User: The site I want to understand poses an awkward chemical problem: an exposed tryptophan sits on a helix among both positive and negative side chains, so a binder has to bury an oily ring without mishandling the charges around it. The target is the NIL domain-containing protein from Pedobacter, and the binder is a 93-residue helical miniprotein.
Target sequence: MSQHLSNRQIAPHHQVLNLPLSYQERLKANPDWPSKQVFKLEVHGSSNAEAILSEIAQRFSVRSQVVVSQIEQISGVRYGSLIVEIAGHPWDQKLAIDHCRCQGLSTQLLGYV
Starting binder sequence: QKFFPLNAKFTAEEVEEIIDMAKKEFNRDGYGSGGLSEDDMEDMIDEIADMLENGATYDELKEKADKDPKYAWFLAAVMEAVVRYYLEKEAQQ

The two are predicted to dock like this:
């Protein structure tokens, strides 16, 4: 077990926003069509965020791009969160994010770009 | 996901509940109007309610979303609310 990981895992998930200021300035509270949604995805236990993001790209007509990643792997178990942009038709974007929730990820909408 | 009730027509009261479920998700997750006026939102909701009262299928909702992308977010939320409403109704037995 790595000692350097425990303090970062204490940080509150719903209050951490590690976005560069220049990115935050682009982030909008409301969508302008067409828009990308920006989500914070939280990984709990055995969920594999990378595999889930790959799956939504295959199953829905969406694209994802990781903007920030704070994911660590300890003995095959993943912890942490990542911030992603989800692009595509709004119908597909909604379905993709709901799929992520069904697969065990916690999702929080941060805004639009 | 693909489970959508076949041959279901909802009463006006059931449609109102389904629409409220979709609106709660729409508002809770921070989905904005995207520049839609209050009248546009009301017209969209009225049209969707009519579709549901007349037994709209999954394909009909998707077709409208493809035609009107600015409403597609809400239409997808309505589709999922229909599925949730139906499943919750079945589970209460």
């Amino acid at each position: 077990m790595s000692q350097h990981l425990s303090n970062r895992q204490i940080a509150p998930h719903h209050q951490v926003l590690n976005l560069p200021l220049s990115y935050q300035e682009r982030l909008k509270a409301n969508p302008d069509w067409p828009s990308k949604q920006v989500f914070k995805l939280e990984v709990h236990g055995s969920s594999n965020a990378e595999a889930i993001l790959s799956e939504i790209a295959q199953r829905f007509s969406v694209r994802s791009q990781v903007v920030v990643s704070q994911i660590e792997q300890i003995s095959g178990v993943r912890y942490g969160s990542l911030i992603v942009e989800i692009a595509g038709h709004p119908w597909d974007q909604k379905l993709a994010i709901d799929h992520c929730r069904c697969q065990g990820l916690s999702t929080q909408l941060l805004g639009y770009v | 996901q693909k489970f959508f009730p076949l041959n279901a027509k909802f009463t006006a009261e059931e449609v109102e509940e389904i629409i409220d479920m979709a609106k709660k998700e729409f508002n809770r997750d921070g989905y904005g109007s995207g520049g839609l006026s209050e009248d546009d939102m009301e017209d969209m909701i009225d049209e969707i309610a009519d579709m549901l009262e007349n037994g709209a299928t999954y394909d009909e909702l998707k077709e409208k979303a493809d035609k009107d992308p600015k409403y597609a977010w809400f239409l997808a939320a309505v589709m999922e609310a229909v599925v949730r409403y139906y499943l919750e109704k079945e589970a209460q037995q």
What does the starting design do there?

Expert: Binder helices 1, 3 and 4 do most of the work. Y58, L61, K62, A65, A72, L75, A76 and M79 all lie against the target's W91. Around that patch, binder E25 and E80 pair with the target's K94, while E25 and D29 pair with its R101. The target's D98 sits close to E25 and E80, an unfavorable neighbor for both. Every structure here is a computed model, and whether a change helps or hurts binding is likewise a computed judgment, not a measurement.

User: Round one is D29E, on helix 1. D29 forms a salt bridge with the target's R101, and the change keeps the charge but lengthens the side chain. How does it fare?

Expert: It underperforms the reference in silico, so the starting design stays. The model doesn't settle on a trustworthy placement for E29, so no new contacts can be read. Perhaps the longer side chain fits this spot less well, since the charge is unchanged.

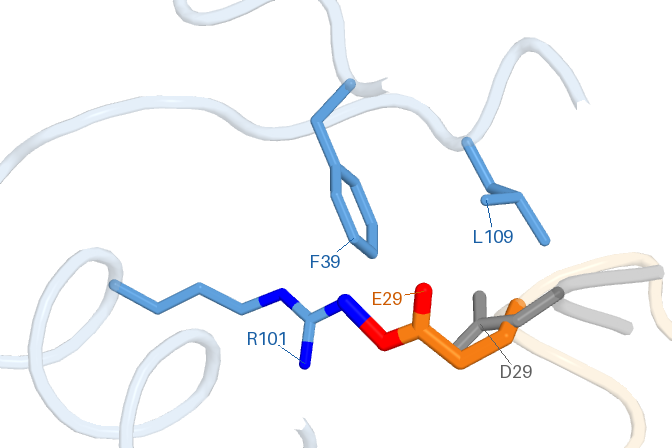
Close-up of D29E, with the old side chain in gray, the new one in orange and the target's F39, R101 and L109 in blue. These views use one predicted model apiece and draw its polar contacts as dashes; the description keeps to bonds found in a majority of the models.

User: Round two is K62M, on helix 3. What is K62 doing beforehand?

Expert: It lies along the target's W91. With methionine there, predicted affinity is far lower, and the reference is unchanged. The placement of M62 is too uncertain to yield contacts. Methionine is oily enough to suit a tryptophan, so the loss of lysine's positive charge may be what matters, though no contact proves it.

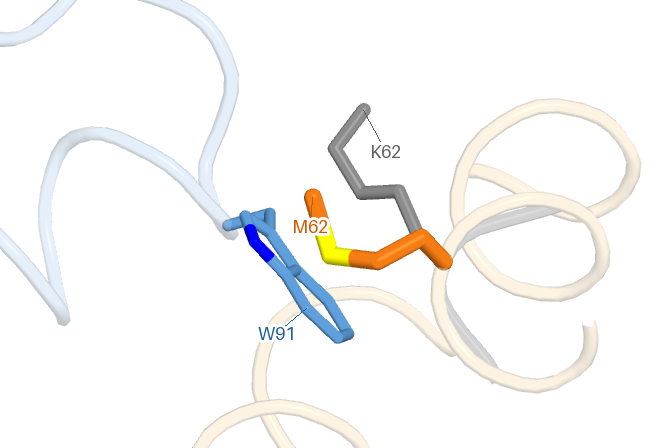
Close-up of K62M, with the variant laid onto the earlier design's pose and the target's W91 shown.

User: Round three is E25Y, on helix 1. E25 bridges the target's K94 and R101 but sits near its D98. Does an uncharged aromatic ring do better?

Expert: No, E25Y underperforms by a wide margin in silico, and the reference stands. The model gives no dependable pose for Y25. A likely reason is that tyrosine can't replace the negative charge that answers K94 and R101.

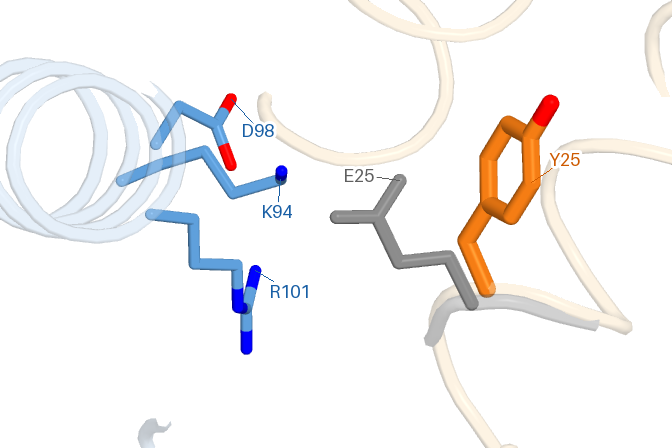
Close-up of E25Y beside the target's K94, D98 and R101.

User: Round four is L61A, on helix 3. L61 rests against the target's W91. Can it be trimmed?

Expert: Not without cost: predicted affinity is lower, and the reference keeps L61. The pose with A61 is unreliable, so its contacts stay unknown. Alanine is much smaller, and probably leaves W91 with less oily cover.

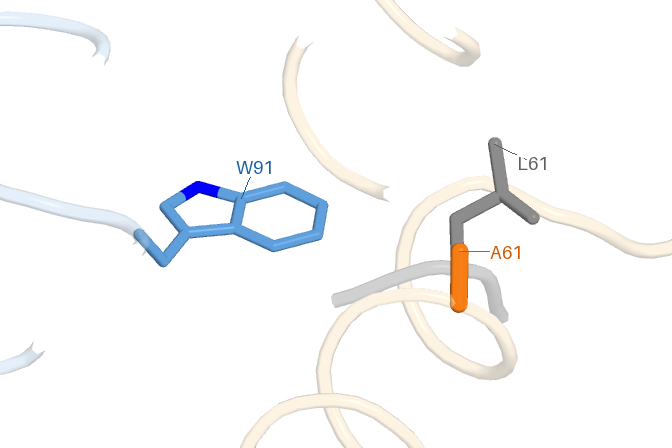
Close-up of L61A facing the target's W91.

User: Round five goes the other way with A76I, on helix 4. A76 touches the target's W91 and K94. Does more oily bulk help?

Expert: The larger residue underperforms badly in silico, so A76 remains in the reference. No confident placement emerges for I76. The site seems to be tight, with room for alanine but not for a branched side chain.

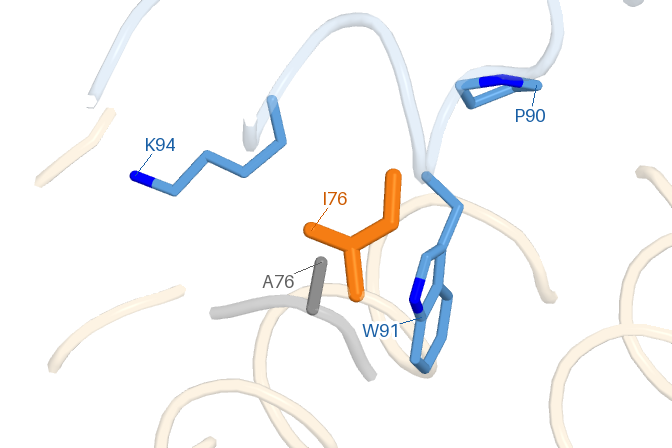
Close-up of A76I with the target's P90, W91 and K94.

User: Round six is D40E, on helix 2, where D40 has no steady contact with the target. Does it matter at all?

Expert: It does in the predictions: D40E outperforms the reference and becomes the new one. Yet E40 doesn't touch the target steadily either, so the contacts don't explain the gain.

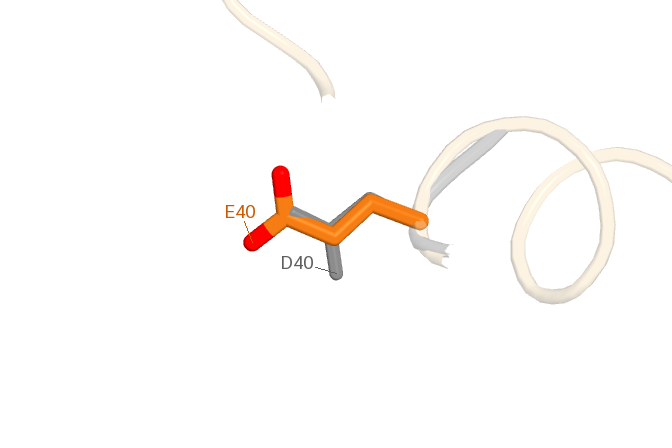
Close-up of D40E, with the old binder laid onto the new pose and no target residue near enough to be drawn.

User: So E40 is carried forward. Round seven returns to helix 3 with K62R. K62 still lies on the target's W91, and arginine keeps the positive charge. Is that enough?

Expert: Not by itself. K62R underperforms, and the reference keeps K62. Locally R62 looks good: it covers the target's H89 and W91 and forms a salt bridge with its D92. Binder Y58 and D66 also gain hydrogen bonds, to W91 and H89. But the pose shifts, and D29 loses its bridge to R101, A72 its contact with W91, and W73 its contact with I97. Those losses may outweigh the local gains.

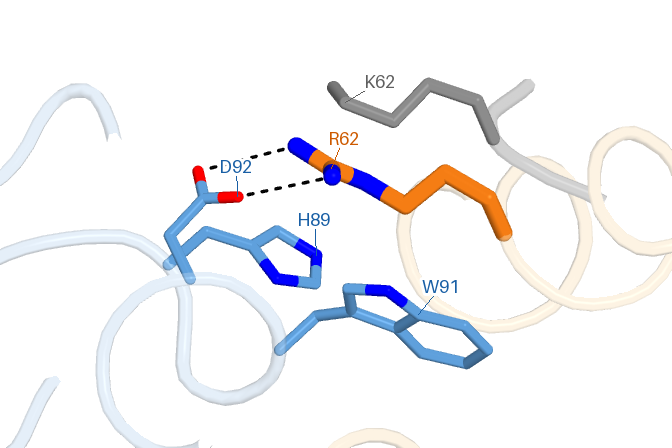
Close-up of K62R with the target's H89, W91 and D92.

User: Round eight is A77E, on helix 4. A77 only grazes the target's K94. Would a negative charge there be attractive?

Expert: On charge alone it might be, but predicted affinity is far lower and the reference is kept. E77 has no reliable pose, so the contacts leave this unexplained. The larger side chain may simply be hard to fit.

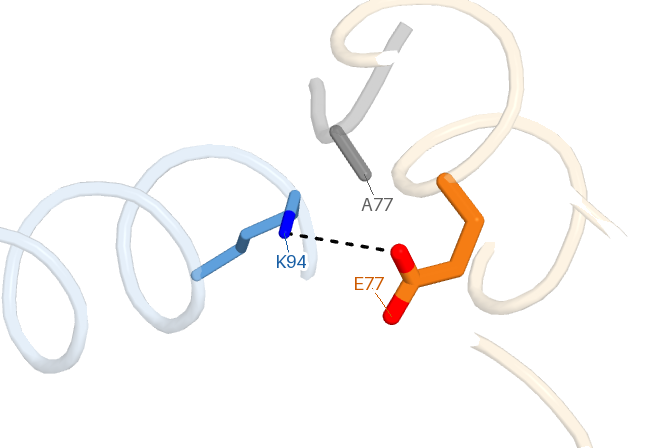
Close-up of A77E near the target's K94.

User: Round nine joins four changes: Y31I+K70T+A77Q+E80F. Y31, in a loop, lies on the target's L109. On helix 4, K70 grazes W33, A77 grazes K94, and E80 bridges K94 while touching L95 near D98. What happens?

Expert: The set underperforms by a large margin in silico, and none of it is carried forward. None of the four new residues has a confident placement. The blame can't be divided among them, but E80F does remove a negative charge that paired with the target's K94.

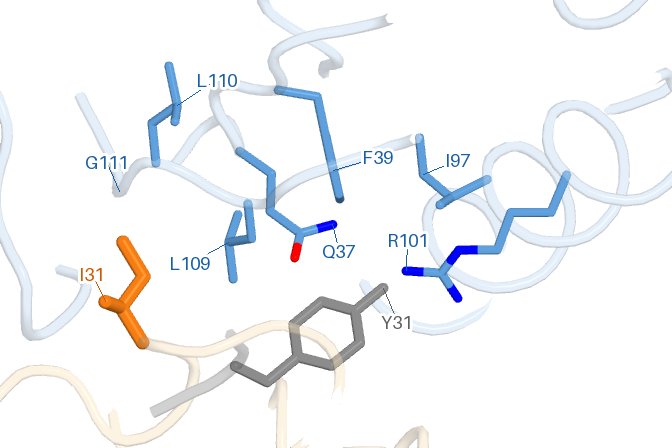
Close-up of Y31I from this set, with the target's Q37, F39, I97, R101, L109, L110 and G111.

User: Round ten is G35E, in a loop. G35 slightly brushes the target's N30 and P31. Does a longer, charged residue find a partner?

Expert: It finds a poor one. G35E underperforms, so G35 stays in the reference. E35 sits close to the target's D32, and the two negative charges probably repel. Binder W73 also loses its contact with the target's I97.

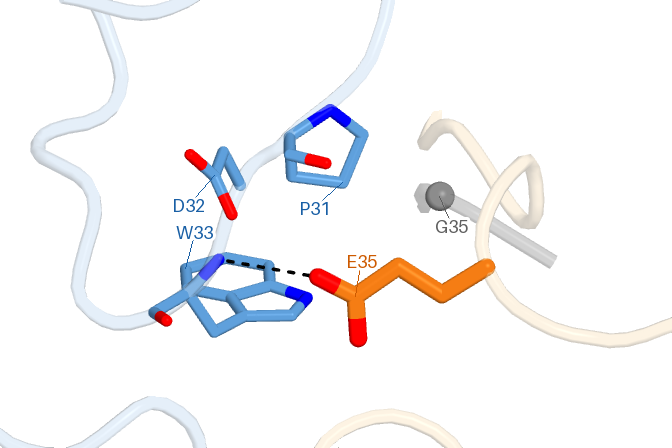
Close-up of G35E with the target's P31, D32 and W33.

User: Round eleven is P69Q, at the helix 4 end nearest the target's W33 and P90, which P69 barely reaches. Does a longer polar residue reach further?

Expert: It outperforms the reference in silico and replaces it. Q69 now rests on the target's H89 and P90. The fuller contact offers a plausible reason for the gain.

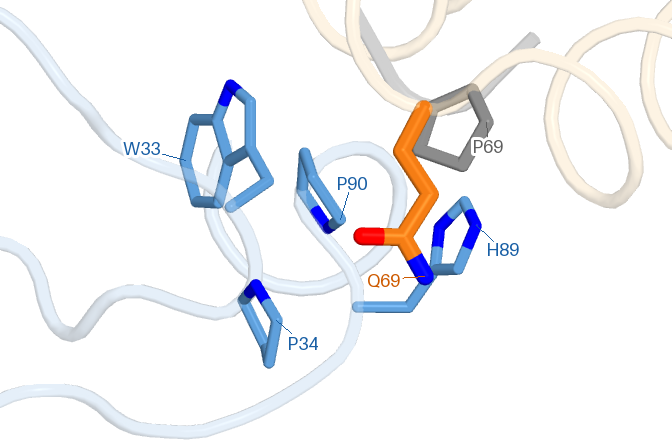
Close-up of P69Q with the target's W33, P34, H89 and P90.

User: The reference now carries E40 and Q69. Round twelve is E80L, on helix 4. E80 bridges the target's K94 and touches L95 and D98, with its charge unfavorably near D98. Is an oily residue a fair trade?

Expert: The predictions say no: affinity is far lower, and E80 stays. L80 still touches K94, but the salt bridge is gone and the pose shifts. Although D29 picks up a bridge to K94, and E25 and Y31 gain contacts with K94 and Q37, Q69 lets go of H89 and P90, and A65 loses its backbone hydrogen bond to H89. Losing the charge that answers K94 is the likeliest root.

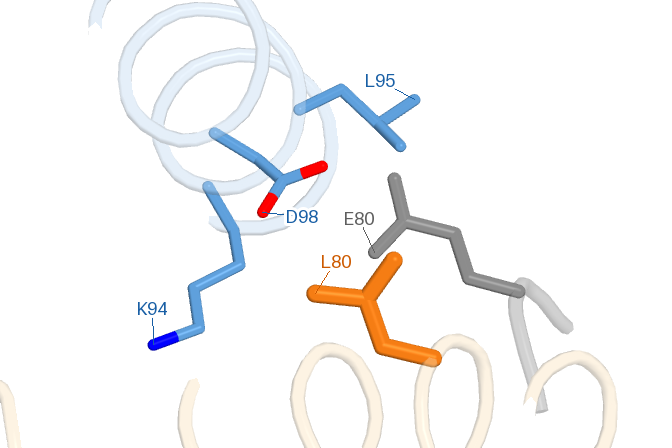
Close-up of E80L with the target's K94, L95 and D98.

User: Round thirteen is A72V, on helix 4, where A72 lies against the target's P90 and W91. Is there room for a slightly larger oily residue?

Expert: Apparently not. A72V underperforms heavily in silico, and the reference is unchanged. V72 can't be placed with confidence, but its extra bulk is the natural suspect.

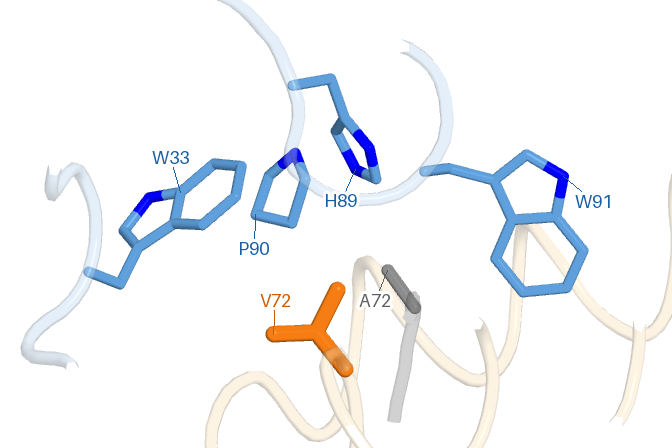
Close-up of A72V with the target's W33, H89, P90 and W91.

User: Round fourteen combines F4Y+E42D+K62R+W73V. F4, in a loop, and E42, on helix 2, have no steady target contact. K62 lies on the target's W91, and W73, on helix 4, lies on its K94. How does the set do?

Expert: It outperforms the reference by a large margin, and all four changes are carried forward. Y4 and D42 still touch nothing steadily. R62 covers the target's H89 and W91 and bridges D92, as it did alone, while V73 reaches W33, P90 and K94. Elsewhere D29 gains a salt bridge with K94, Y31 gains contact with Q37 and K94, and Q69 loses H89. Since K62R alone did worse, its partners or the altered background must matter, but the round can't say which.

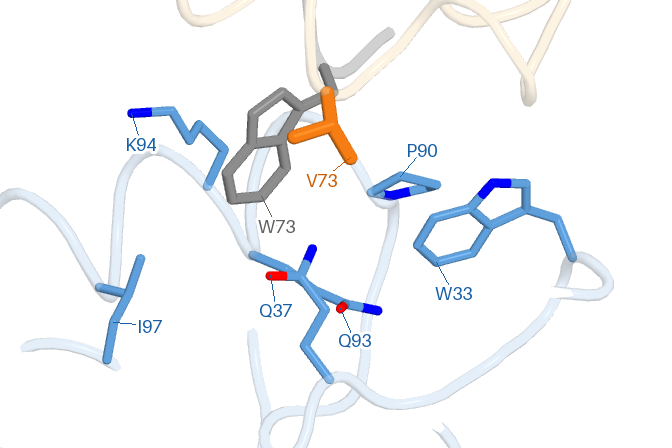
Close-up of W73V from this set, with the target's W33, Q37, P90, Q93, K94 and I97.

User: Round fifteen is A72G, on helix 4. A72 now rests on the target's P90. If valine is too much there, is glycine too little?

Expert: Predicted affinity is about level with the reference, which keeps A72. G72 only skims the target's H89, P90 and W91, and R62 loses its contact with H89. The position seems to tolerate a smaller residue better than a larger one.

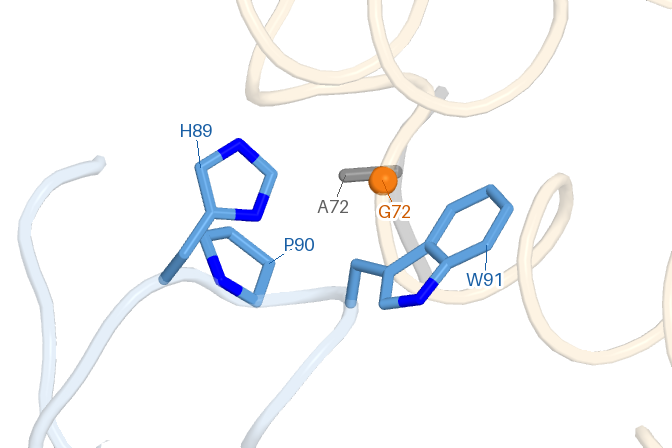
Close-up of A72G with the target's H89, P90 and W91.

User: Round sixteen joins E25R+F26L+K70Q+A76N. On helix 1, E25 bridges the target's K94 near D98, and F26 has no steady contact. On helix 4, K70 grazes W33 and A76 lies on W91 and K94. Does reversing the charge at 25 pay off?

Expert: Not in this company: the set underperforms by a wide margin, and the reference stands. All four new residues lack a dependable pose. No single change can be blamed, though R25 would place a positive charge where E25 had paired with the target's positive K94.

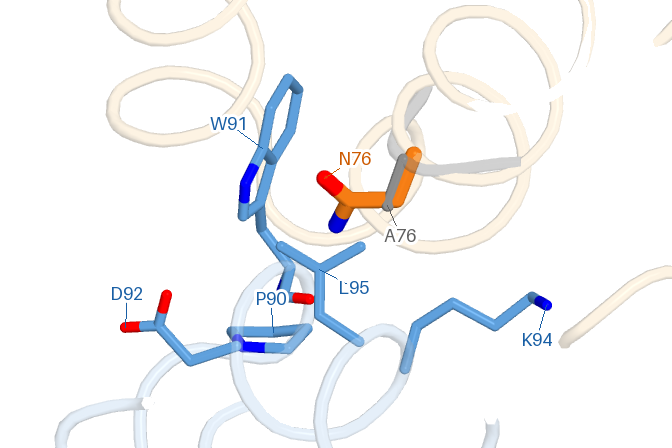
Close-up of A76N from this set, with the variant laid onto the earlier design's pose and the target's P90, W91, D92, K94 and L95 shown.

User: Round seventeen is Q69N, on helix 4. Q69 rests on the target's W33 and P90. Does a shorter amide still work?

Expert: It performs about as well as the reference in silico, so Q69 is retained. N69 keeps contact with W33 and P90 and adds a hydrogen bond to the target's H89. The shared amide chemistry may be why the two come out level.

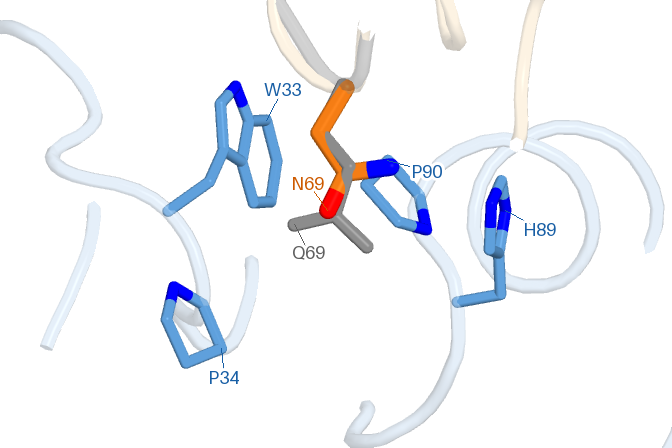
Close-up of Q69N with the target's W33, P34, H89 and P90.

User: Round eighteen is D20E+Y31A+Y58D+E80Q. D20, on helix 1, has no steady contact. Y31, in its loop, touches the target's Q37, K94 and L109, with a hydrogen bond to Q37. Y58, on helix 3, lies on W91, and E80, on helix 4, bridges K94 and touches L95 and D98. What does the set do?

Expert: It underperforms, and the reference holds. E20 still touches nothing steadily, A31 keeps only L109, and D58 barely meets W91. Q80 touches L95 and hydrogen-bonds to D98, but has no bridge to K94. E25 swaps its K94 bridge for one to R101, D29 loses its own to K94, and A72 regains W91. Together the changes strip away aromatic contact and charge pairing, a plausible reason for the drop, though their shares can't be separated.

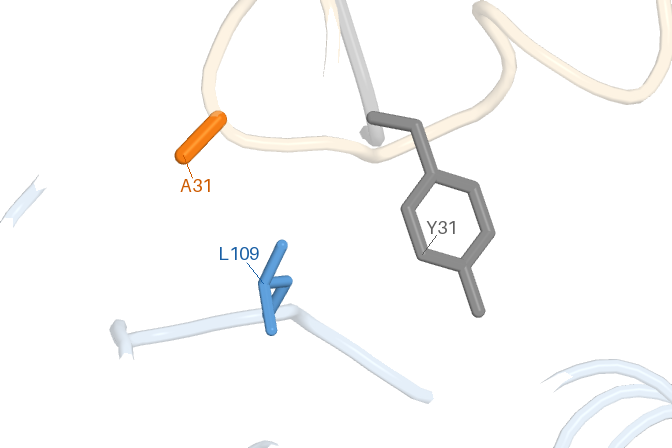
Close-up of Y31A from this set, with the old binder laid onto the new pose and the target's L109 shown.

User: Where do the rounds end up?

Expert: The best design is the one from round fourteen. It differs from the start by F4Y+D40E+E42D+K62R+P69Q+W73V, and its predicted affinity is far higher than the starting design's.
Best binder sequence: QKFYPLNAKFTAEEVEEIIDMAKKEFNRDGYGSGGLSEDEMDDMIDEIADMLENGATYDELREKADKDQKYAVFLAAVMEAVVRYYLEKEAQQ

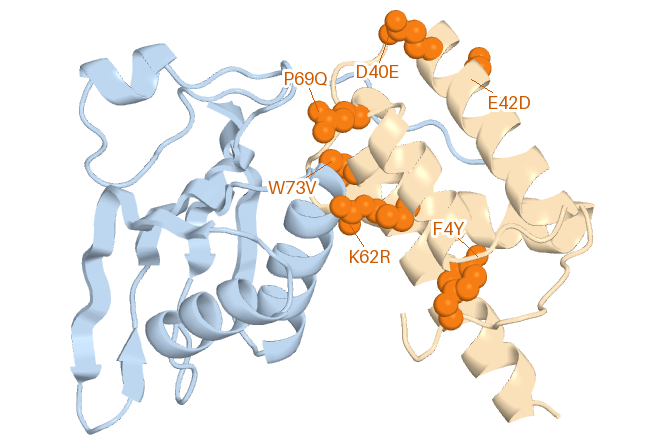
The whole complex, with the target in pale blue, the binder in pale orange and the side chains that differ from the start as orange spheres.

User: What, then, does this target want from a binder?

Expert: The predictions favor a snug, mostly oily cover over the target's W91, ringed by well-placed charges. L61 should keep its bulk, since alanine does worse, and Y58 supplies an aromatic face, though its loss was tested only within a set. Positions 72 and 76 want small residues: valine at 72 and isoleucine at 76 both fare far worse, while glycine at 72 is tolerated. A77 is also best left alone, for reasons the contacts don't show.

The target's K94 and R101 call for negative partners. E25 and E80 should stay acidic, as tyrosine at 25 and leucine at 80 are both heavily penalized, despite the nearby D98. At 29, aspartate is preferred to the longer glutamate. At 35, avoid a negative charge, which lands near the target's D32.

Position 62 favors a positive side chain over methionine. Arginine can bridge the target's D92, but it helps only in the company of other changes. At 69, an amide suits the ground near W33, H89 and P90, and glutamine and asparagine are about equal. V73 and Y31 look useful, but both were tested only in sets, so their own worth is unsettled. Finally, D40E helps without touching the target, a reminder that contacts don't explain every predicted gain.